# Nanobody design against Mini-ribonuclease 3: a round-by-round review

Target, Mini-ribonuclease 3 from Bacillota: MKVQQINATTLAYLGDSVYEVYIREHLINSGNYKVDKLHKAATKYVSAKAQSMIITKLRASEFLTDEEEGAYKRGRNRHTNTLPKNTSPMTYKEATGFEALIGYLYMVGQNDRLAEIINKAIEIVG

Starting nanobody, the first working design: QVQLQESGGGLVQAGGSLRLSCKASGITLRTYLVTWYRQAPGKERELVALIAIFDLTLTVDSVKGRFTISRDNVQNTVYLEMNNLKPEDTAVYYCNAHSRRLGLDYWGQGTQVTVSS

Computed backbone of the complex, before any changes:
């Protein structure tokens, strides 16, 4: 199945998982082995607010290729019938677009680029 | 009532194998991040391996190549297959199911693994 045939909802769900695993690996390598600290530290990077801020800055700096911008837009525009707690509709859409971008890069096997995007995300969060 | 039940622990000689199980009731693990942690005597609880949706996994370097995490969504169970066990793997092993989207976090009671030299 070509990745262009996978709907944006599936890519966003995949990207959510990929990003969370990547962030938790980063935190473990930084010495965050304690359970409470790991969950709290992960939220700093993986929350909808964090993802929205990240993707906004990536787009403003023109860091994304046209292909990647397309993957983001398809995720941002996907249908949803639920809104996460304490998240505006716009923040949720932006976060979903970021997740779809991550899912896309994972599915096309661009692992070096995926790592580059996620490392940039980590830098943006501080 | 949500319950995570670990099983499969025990005493094993160095170089041996065990398979831990984390069976859930009251939730469907398919949509949860499931993590195995361990806590050795006198040490802090540390992450060993995790499995996310789509069976994406992470295994820490100290057990990479020896431990494998997997999920059976039909049986609602996550496994930790532990091979080539070493005395330093001796610990209480805990299963954790975490949902960031729902803000939920569940723990099992733990299962003891003891590796004799």
């Amino acid at each position: 199945m070509k990745v262009q045939q996978i709907n944006a909802t599936t890519l966003a769900y995949l990207g959510d998982s990929v990003y969370e695993v990547y962030i938790r690996e980063h935190l473990i390598n930084s010495g965050n082995y304690k359970v409470d600290k790991l969950h709290k530290a992960a939220t700093k990077y993986v929350s909808a607010k964090a993802q929205s801020m990240i993707i906004t800055k990536l787009r403003a700096s023109e860091f994304l290729t046209d292909e990647e911008e397309g993957a983001y837009k398809r995720g941002r525009n996907r249908h949803t019938n639920t809104l996460p707690k304490n998240t505006s509709p716009m923040t949720y859409k932006e976060a979903t677009g970021f997740e779809a971008l991550i899912g896309y890069l994972y599915m096309v096997g661009q692992n070096d680029r995926l790592a580059e995007i996620i490392n940039k995300a980590i830098e943006i969060v501080g | 009532q949500v319950q995570l039940q670990e099983s499969g622990g025990g005493l094993v000689q160095a170089g041996g194998s065990l398979r831990l199980s984390c069976k859930a009731s009251g939730i469907t693990l398919r949509t949860y991040l499931v993590t195995w942690y361990r806590q050795a005597p006198g040490k802090e609880r540390e992450l060993v391996a995790l499995i996310a949706i789509f069976d994406l996994t992470l295994t820490v370097d100290s057990v990479k190549g020896r431990f494998t995490i997997s999920r059976d969504n039909v049986q609602n169970t996550v496994y930790l297959e532990m091979n080539n066990l070493k005395p330093e793997d001796t610990a209480v092993y805990y299963c954790n199911a975490h949902s960031r989207r729902l803000g939920l976090d569940y723990w099992g009671q733990g299962t003891q693994v003891t590796v004799s030299s």

Structures and binding effects here are computed, not observed in experiments. Residues are numbered sequentially along each chain shown, so nanobody positions may differ from standard antibody schemes.

The site is mostly helical and chemically mixed. Target Leu14, Val18, Val21, Ile28 and Tyr106 offer nonpolar or aromatic surface. Asp16, Glu20, Glu25 and Glu99 are acidic, Arg24 is basic, and Lys34 sits on a loop beside Tyr33.

In the starting model, CDR2 supplies most of the nonpolar contact: binder Ile53 and Phe54 meet target Tyr13, Leu56 meets Val18 and Tyr106, and Leu58 meets Ile28. In CDR3, binder Arg100 forms salt bridges with target Asp16 and Glu20. The framework adds a salt bridge from binder Glu44 to target Lys34. Each round mutates the working design, meaning the best-ranked design so far.

## Round 1: I53P + F54P + L56P

This trio puts three prolines into CDR2. Predicted binding is much weaker, and the working design stays as it was. The original Ile53 packs on target Tyr13 and Ser17 and makes a backbone hydrogen bond to Ser17; Phe54 covers Tyr13 and Leu14; Leu56 reaches Ser17, Val18 and Tyr106. The variant's pose is too uncertain to show which of these contacts survive, so the loss belongs to the trio, not to any one proline.

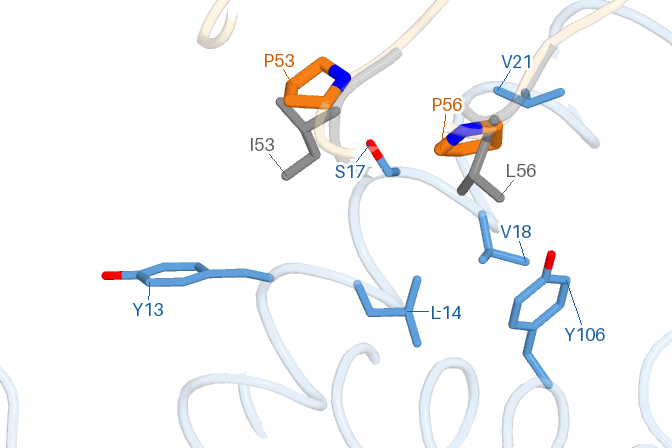
I53P and L56P laid onto the earlier design's pose near target Tyr13, Ser17, Val18 and Tyr106, with old side chains gray, new ones orange and target residues blue. Throughout, dashed lines are the polar contacts of just the one model drawn; the description keeps to bonds found in a majority of the models.

## Round 2: L33A + I53V + L56I + L58I

These four mutations trim or reshape nonpolar side chains in CDR1 and CDR2. Together they are computed to be strongly unfavorable and are not adopted. Binder Leu33 had packed on target Arg24, and Leu58 on Glu25 and Ile28. No trustworthy pose shows the replacements' contacts. Alanine is much smaller than leucine, so lost bulk at position 33 may contribute, but the other three changes cannot be ruled out.

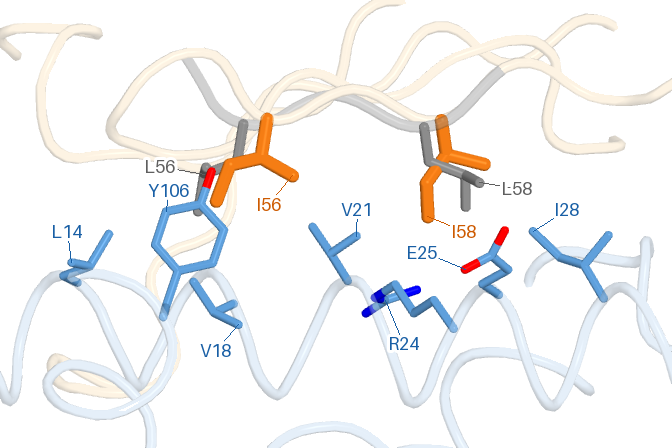
L56I and L58I beside target Val18, Val21, Glu25, Ile28 and Tyr106.

## Round 3: T31L + L33I + I53P + S99R

This set spans all three CDRs. It is computed to be favorable, and all four mutations enter the working design. Leu31 now makes a hydrogen bond to target Tyr13, but through its backbone, so the leucine side chain earns no clear credit. Ile33 packs on Ser17 and Glu20 instead of Arg24. Pro53 still packs on Tyr13 and Ser17 but loses the backbone hydrogen bond, while Arg99 only grazes Tyr13. Elsewhere, binder His98 hydrogen-bonds to target Glu20, and binder Glu46 gains a salt bridge with Lys34. That pairing of opposite charges may help, though no single mutation is isolated.

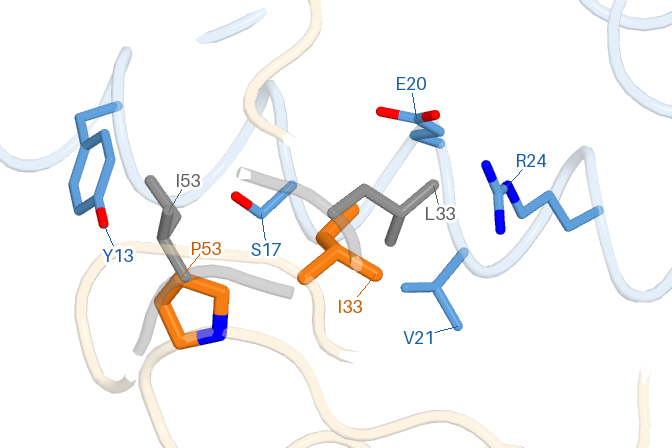
L33I and I53P near target Tyr13, Ser17, Glu20 and Arg24.

## Round 4: R30S + L31T + F54P + R99N

Here two arginines become smaller polar residues, Leu31 reverts to threonine, and proline replaces Phe54. The combination is expected to reduce affinity, so the working design is unchanged. Thr31 keeps the backbone hydrogen bond to target Tyr13. Pro54 trades Tyr13 for Tyr106 while staying on Leu14, and Asn99 touches Tyr13 as lightly as arginine did. The clearer losses lie elsewhere: binder Glu46 gives up its salt bridge with Lys34, and His98 its hydrogen bond to Glu20. Losing those polar contacts may explain the drop.

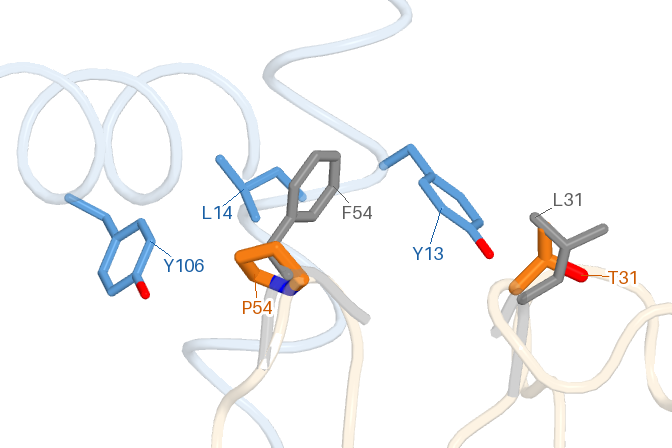
L31T and F54P around target Tyr13, Leu14 and Tyr106.

## Round 5: L31T + L56P + H98D

One mutation falls in each CDR. Predicted binding is far weaker, and none is carried forward. In the working design, Leu56 packs on target Val18, Val21 and Tyr22, while His98 contacts Glu20 and Arg24. The variant has no dependable pose. Chemistry does not settle the matter either: an aspartate at 98 could be repelled by Glu20 or attracted to Arg24. The cause stays open.

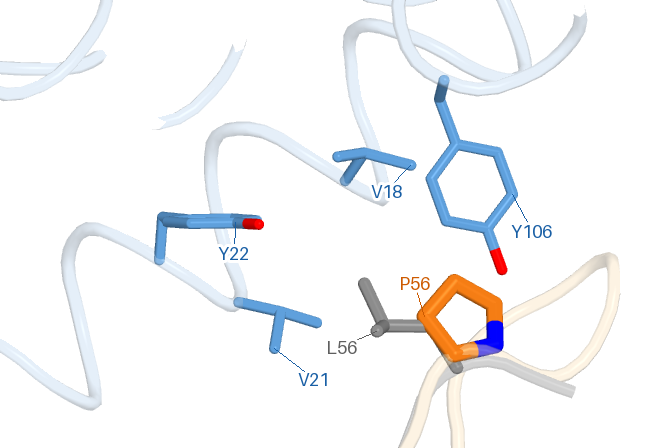
L56P near target Val18, Val21, Tyr22 and Tyr106.

## Round 6: L31A + I33V + L56F

Two nonpolar side chains shrink and one becomes aromatic. The trio is computed to be strongly unfavorable and is set aside. Leu31 holds target Tyr13 through its backbone, Ile33 packs on Ser17 and Glu20, and Leu56 lies on Val18, Val21 and Tyr22. Every replacement remains nonpolar, and the modelled placement is unreliable, so the contacts do not explain the size of the loss.

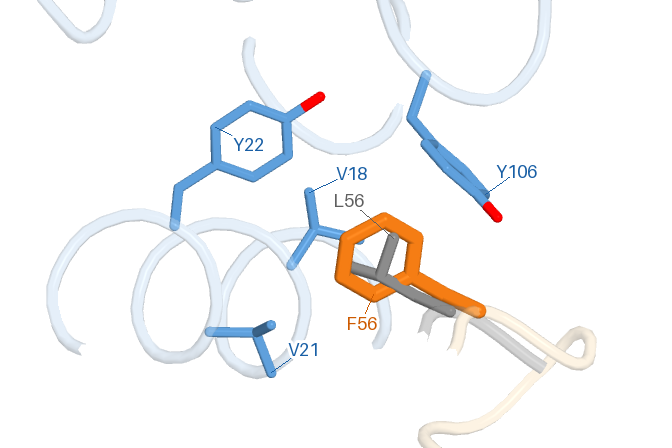
L56F beside target Val18, Val21, Tyr22 and Tyr106.

## Round 7: T28S + F54P + L56P

This round makes a small polar swap in CDR1 and adds two prolines to a CDR2 that already has Pro53. Predicted binding is stronger, and the set is adopted. Residue 28 has no steady target contact before or after. Pro54 leaves target Tyr13 but packs on Leu14 and Tyr106. Pro56 gives up Val18, Val21 and Tyr22 for Tyr106, and neighboring binder Asp55 gains a hydrogen bond to that same tyrosine. Compact, nonpolar proline may suit this aromatic surface, although the two prolines are not tested separately.

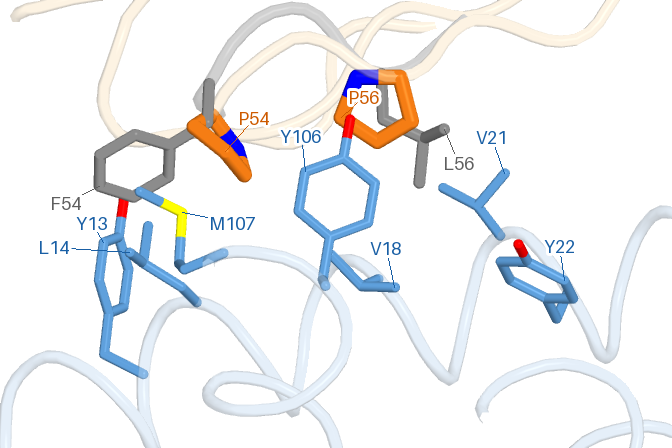
F54P and L56P around target Leu14, Val18, Val21 and Tyr106.

## Round 8: L31M + P54E + L58K

Two CDR2 positions gain charge, and Leu31 becomes methionine. The result is expected to reduce affinity sharply, so the working design stands. Pro54 had packed on target Leu14 and Tyr106, and Leu58 on Arg24, Glu25 and Ile28. With no credible pose, the new contacts are unknown. A likely contributor is the charged glutamate facing the largely nonpolar patch that Pro54 had covered, but the round does not separate it from L58K.

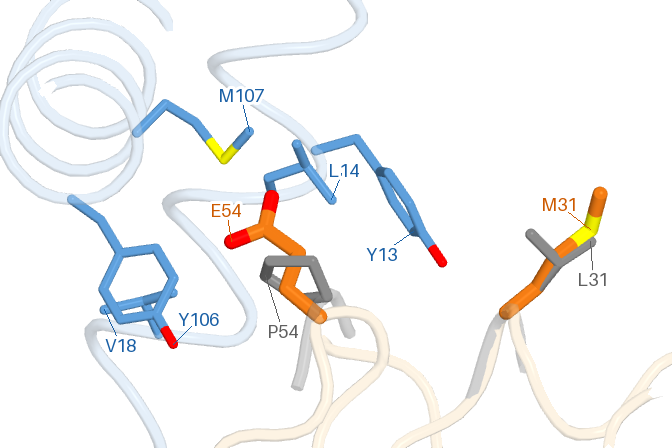
L31M and P54E laid onto the earlier design's pose near target Tyr13, Leu14 and Tyr106.

## Round 9: R30F + L50W + R101Y

Aromatic residues replace two arginines and a leucine. Predicted binding is much weaker, and the changes are dropped. Arg30 barely reached target Tyr13, and Leu50 packed on Val21. Arg101 was more engaged, with a salt bridge to Glu99, a hydrogen bond to Thr96 and packing on Asp16. Tyrosine is neutral and cannot replace that salt bridge, a plausible part of the loss. The pose is too uncertain to apportion the rest.

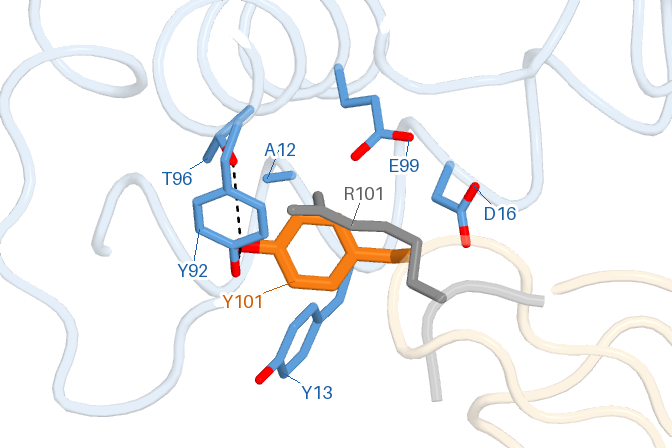
R101Y near target Asp16, Tyr92, Thr96 and Glu99.

## Round 10: Y32F + T57I + H98D

Two mutations remove hydroxyl groups, and the third puts an acid in CDR3. The set is computed to be favorable and joins the working design. Phe32 and Ile57 lose only faint touches on target Tyr13 and Val21. Asp98 replaces a hydrogen bond to Glu20 with a salt bridge to Arg24, an attraction of opposite charges that probably helps. Elsewhere, binder Arg99 gains a hydrogen bond to the backbone of Tyr13, and Pro53 makes a backbone hydrogen bond to Ser17. Binder Tyr37 loses its hydrogen bond to Arg24.

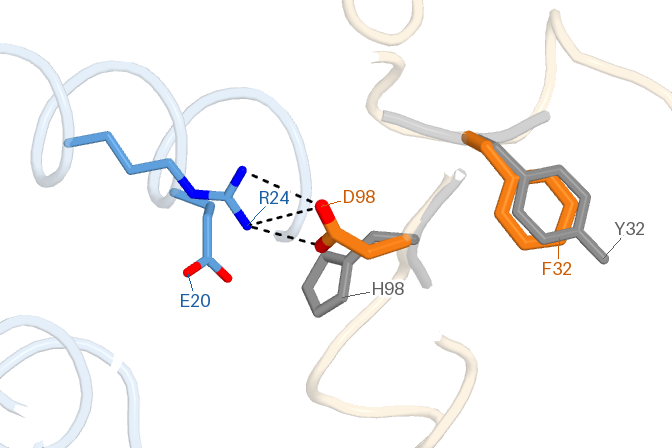
Y32F and H98D, with target Glu20 and Arg24.

## Round 11: L50Y + P53M + R101L

This set alters two CDR2 positions and returns to Arg101. It is computed to be strongly unfavorable, and nothing is kept. Leu50 packs on target Val21, and Pro53 contacts Ser17. Arg101 now has a salt bridge to Glu99, a hydrogen bond to Gln51 and packing on Asp16. Leucine can make neither of the two polar contacts, which may account for some of the loss. The replacement pose is not reliable enough to say more.

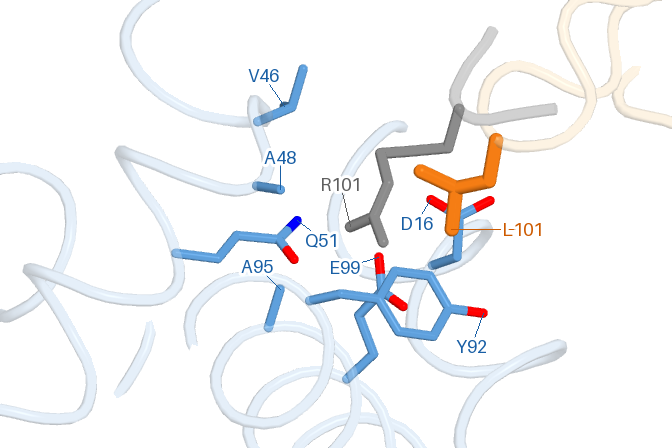
R101L laid onto the earlier design's pose among target Asp16, Gln51, Tyr92 and Glu99.

## Round 12: I33L + P56F + R100V

All three new side chains are nonpolar. Predicted binding is far weaker, so the working design remains. This time the pose can be read. Leu33 keeps Ile33's contacts with target Glu20 and Arg24, and Phe56 adds Val18 to Val21 and Tyr106. Val100 packs on Glu20, His39, Ala42, Thr43 and Val46, but the arginine's hydrogen bond to His39 is gone. Also lost are binder Glu46's salt bridge with Lys34 and Asp55's hydrogen bond to Tyr106. The added nonpolar contact apparently does not make up for these polar losses.

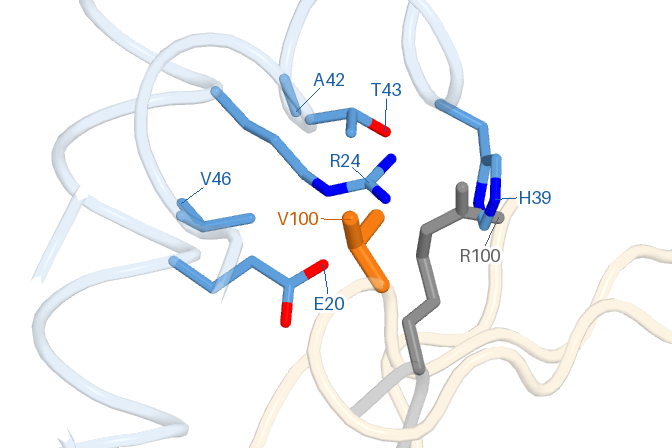
R100V near target Glu20, Arg24, His39, Thr43 and Val46.

## Round 13: P54T + D98G + R101Q

Each mutation replaces a side chain with direct target contacts. Together they are expected to reduce affinity greatly, and they are rejected. Pro54 packs on target Leu14 and Tyr106, Asp98 pairs with Arg24, and Arg101 pairs with Glu99. Glycine and glutamine carry no charge, so neither salt bridge can be preserved, a reasonable partial explanation. The variant's own contacts cannot be modelled with confidence.

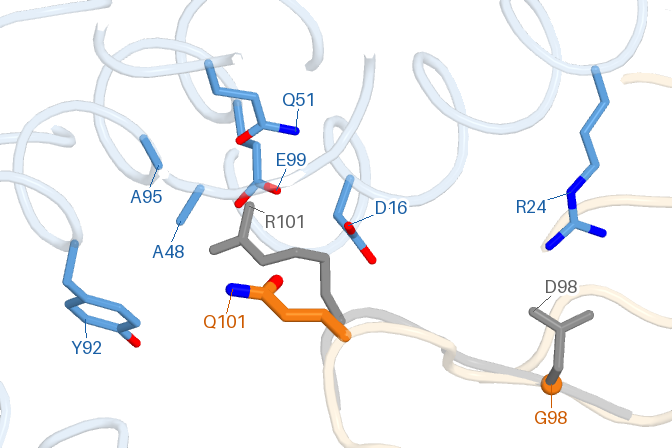
D98G and R101Q laid onto the earlier design's pose near target Asp16, Arg24, Gln51 and Glu99.

## Round 14: L31A + P56M + R100T

This round changes one residue in each CDR. Predicted binding is weaker, though not drastically, and the working design holds. Ala31 retains the backbone hydrogen bond to target Tyr13. Met56 gains Val18 and Tyr22 while keeping Val21 and Tyr106. Thr100 exchanges its predecessor's contacts with His39 for a hydrogen bond to Glu20. Binder Glu46 again loses its salt bridge with Lys34, which may matter more than the extra packing by methionine.

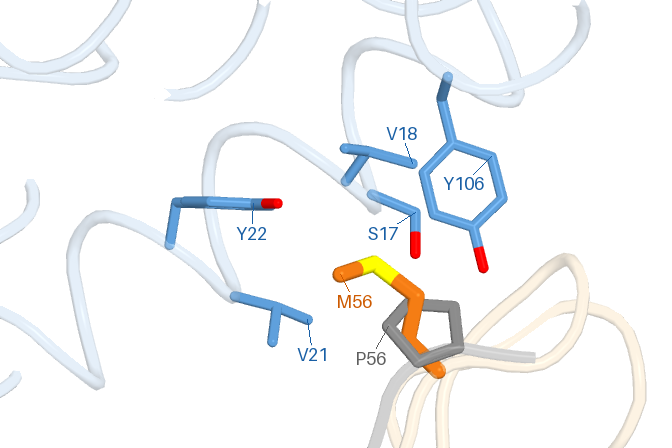
P56M beside target Val18, Val21, Tyr22 and Tyr106.

## Round 15: L50I + A52Y + R99Y + R101W

Two CDR2 changes accompany the loss of two CDR3 arginines. The set is computed to be strongly unfavorable and goes no further. Leu50 packs on target Val21, while Ala52 only brushes Ser17 and Val21. Arg99 forms a salt bridge with Asp16 and hydrogen bonds to Tyr13; Arg101 forms its own salt bridge with Glu99. Neutral aromatics cannot replace either charge pairing, a likely contributor. No firm pose reveals what tyrosine at 52 does.

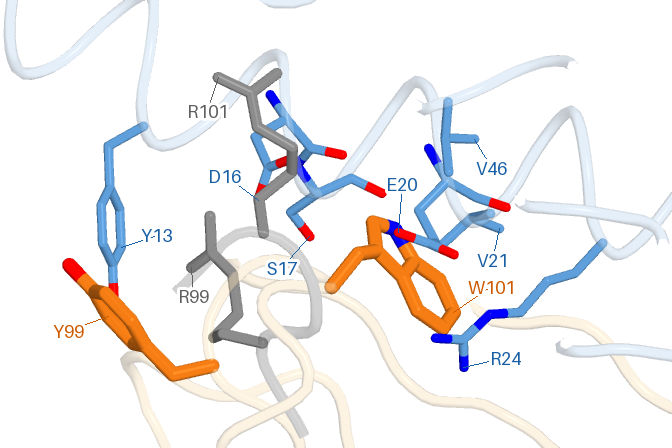
R99Y and R101W laid onto the earlier design's pose around target Tyr13, Asp16, Arg24 and Val46.

## Round 16: P53R + P56L + D98K + R101K

Two basic residues are introduced, one arginine becomes lysine, and Pro56 returns to leucine. Predicted binding is much weaker, and the working design is retained. Arg53 reaches target Leu14 and Tyr106, but Pro54 loses its packing on both. Leu56 packs on Val18 and Val21. Lys101 preserves the salt bridge with Glu99 but not the hydrogen bond to Gln51. Lys98 places a positive charge near Arg24 where Asp98 had formed a salt bridge; this repulsion is a probable part of the loss.

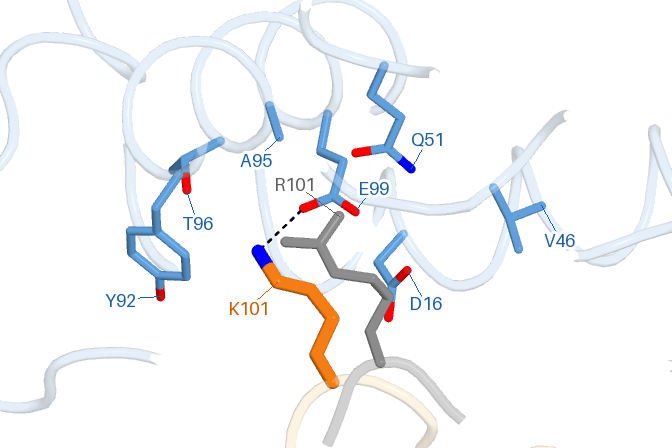
R101K near target Asp16, Gln51, Thr96 and Glu99.

## The resulting design

The best-ranked design overall is the one adopted in Round 10. Compared with the starting nanobody, its predicted binding is far stronger.

Final nanobody: QVQLQESGGGLVQAGGSLRLSCKASGISLRLFIVTWYRQAPGKERELVALIAPPDPILTVDSVKGRFTISRDNVQNTVYLEMNNLKPEDTAVYYCNADRRRLGLDYWGQGTQVTVSS

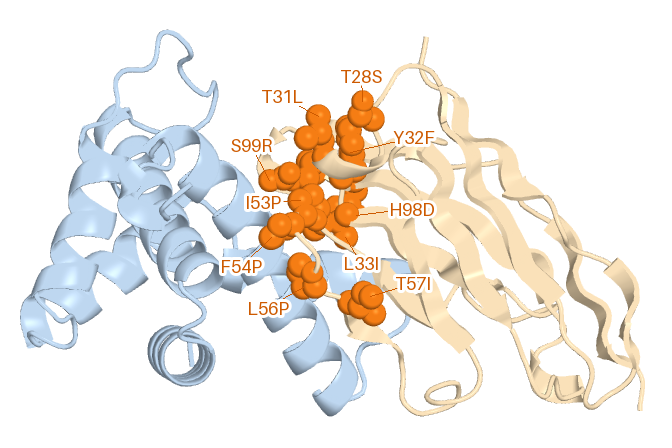
The whole final complex, with the target pale blue, the binder pale orange and the side chains that differ from the start shown as orange spheres.

## What this target wants from a binder

The predictions favor a charge-matched CDR3. Position 98 wants an acid facing target Arg24; glycine and lysine there both appear in losing sets. Positions 99 and 101 favor arginine, near Asp16 and Glu99 respectively. Every replacement of Arg101 accompanies a large predicted loss, even lysine, which keeps the salt bridge. Arg100 also seems worth keeping, though its replacements never appear alone.

CDR2 favors compact, nonpolar residues. Prolines at 53, 54 and 56 suit the final design, with 54 and 56 lying against Tyr106, but proline also appears in losing sets, so context matters. Leucine at 50 and 58 covers Val21 and the Arg24–Glu25 stretch, and no tested substitute is adopted. In CDR1, isoleucine at 33 is favored, while position 31 contributes through its backbone and says little about side-chain choice.

At the framework edge, Glu46 is best left free to pair with Lys34. Avoid charge at position 54, a basic residue at 98 and neutral replacements for Arg101. Extra nonpolar contact should not be bought with lost salt bridges or hydrogen bonds. Because the mutations were tested in groups, these remain computed preferences, not proven single-residue effects.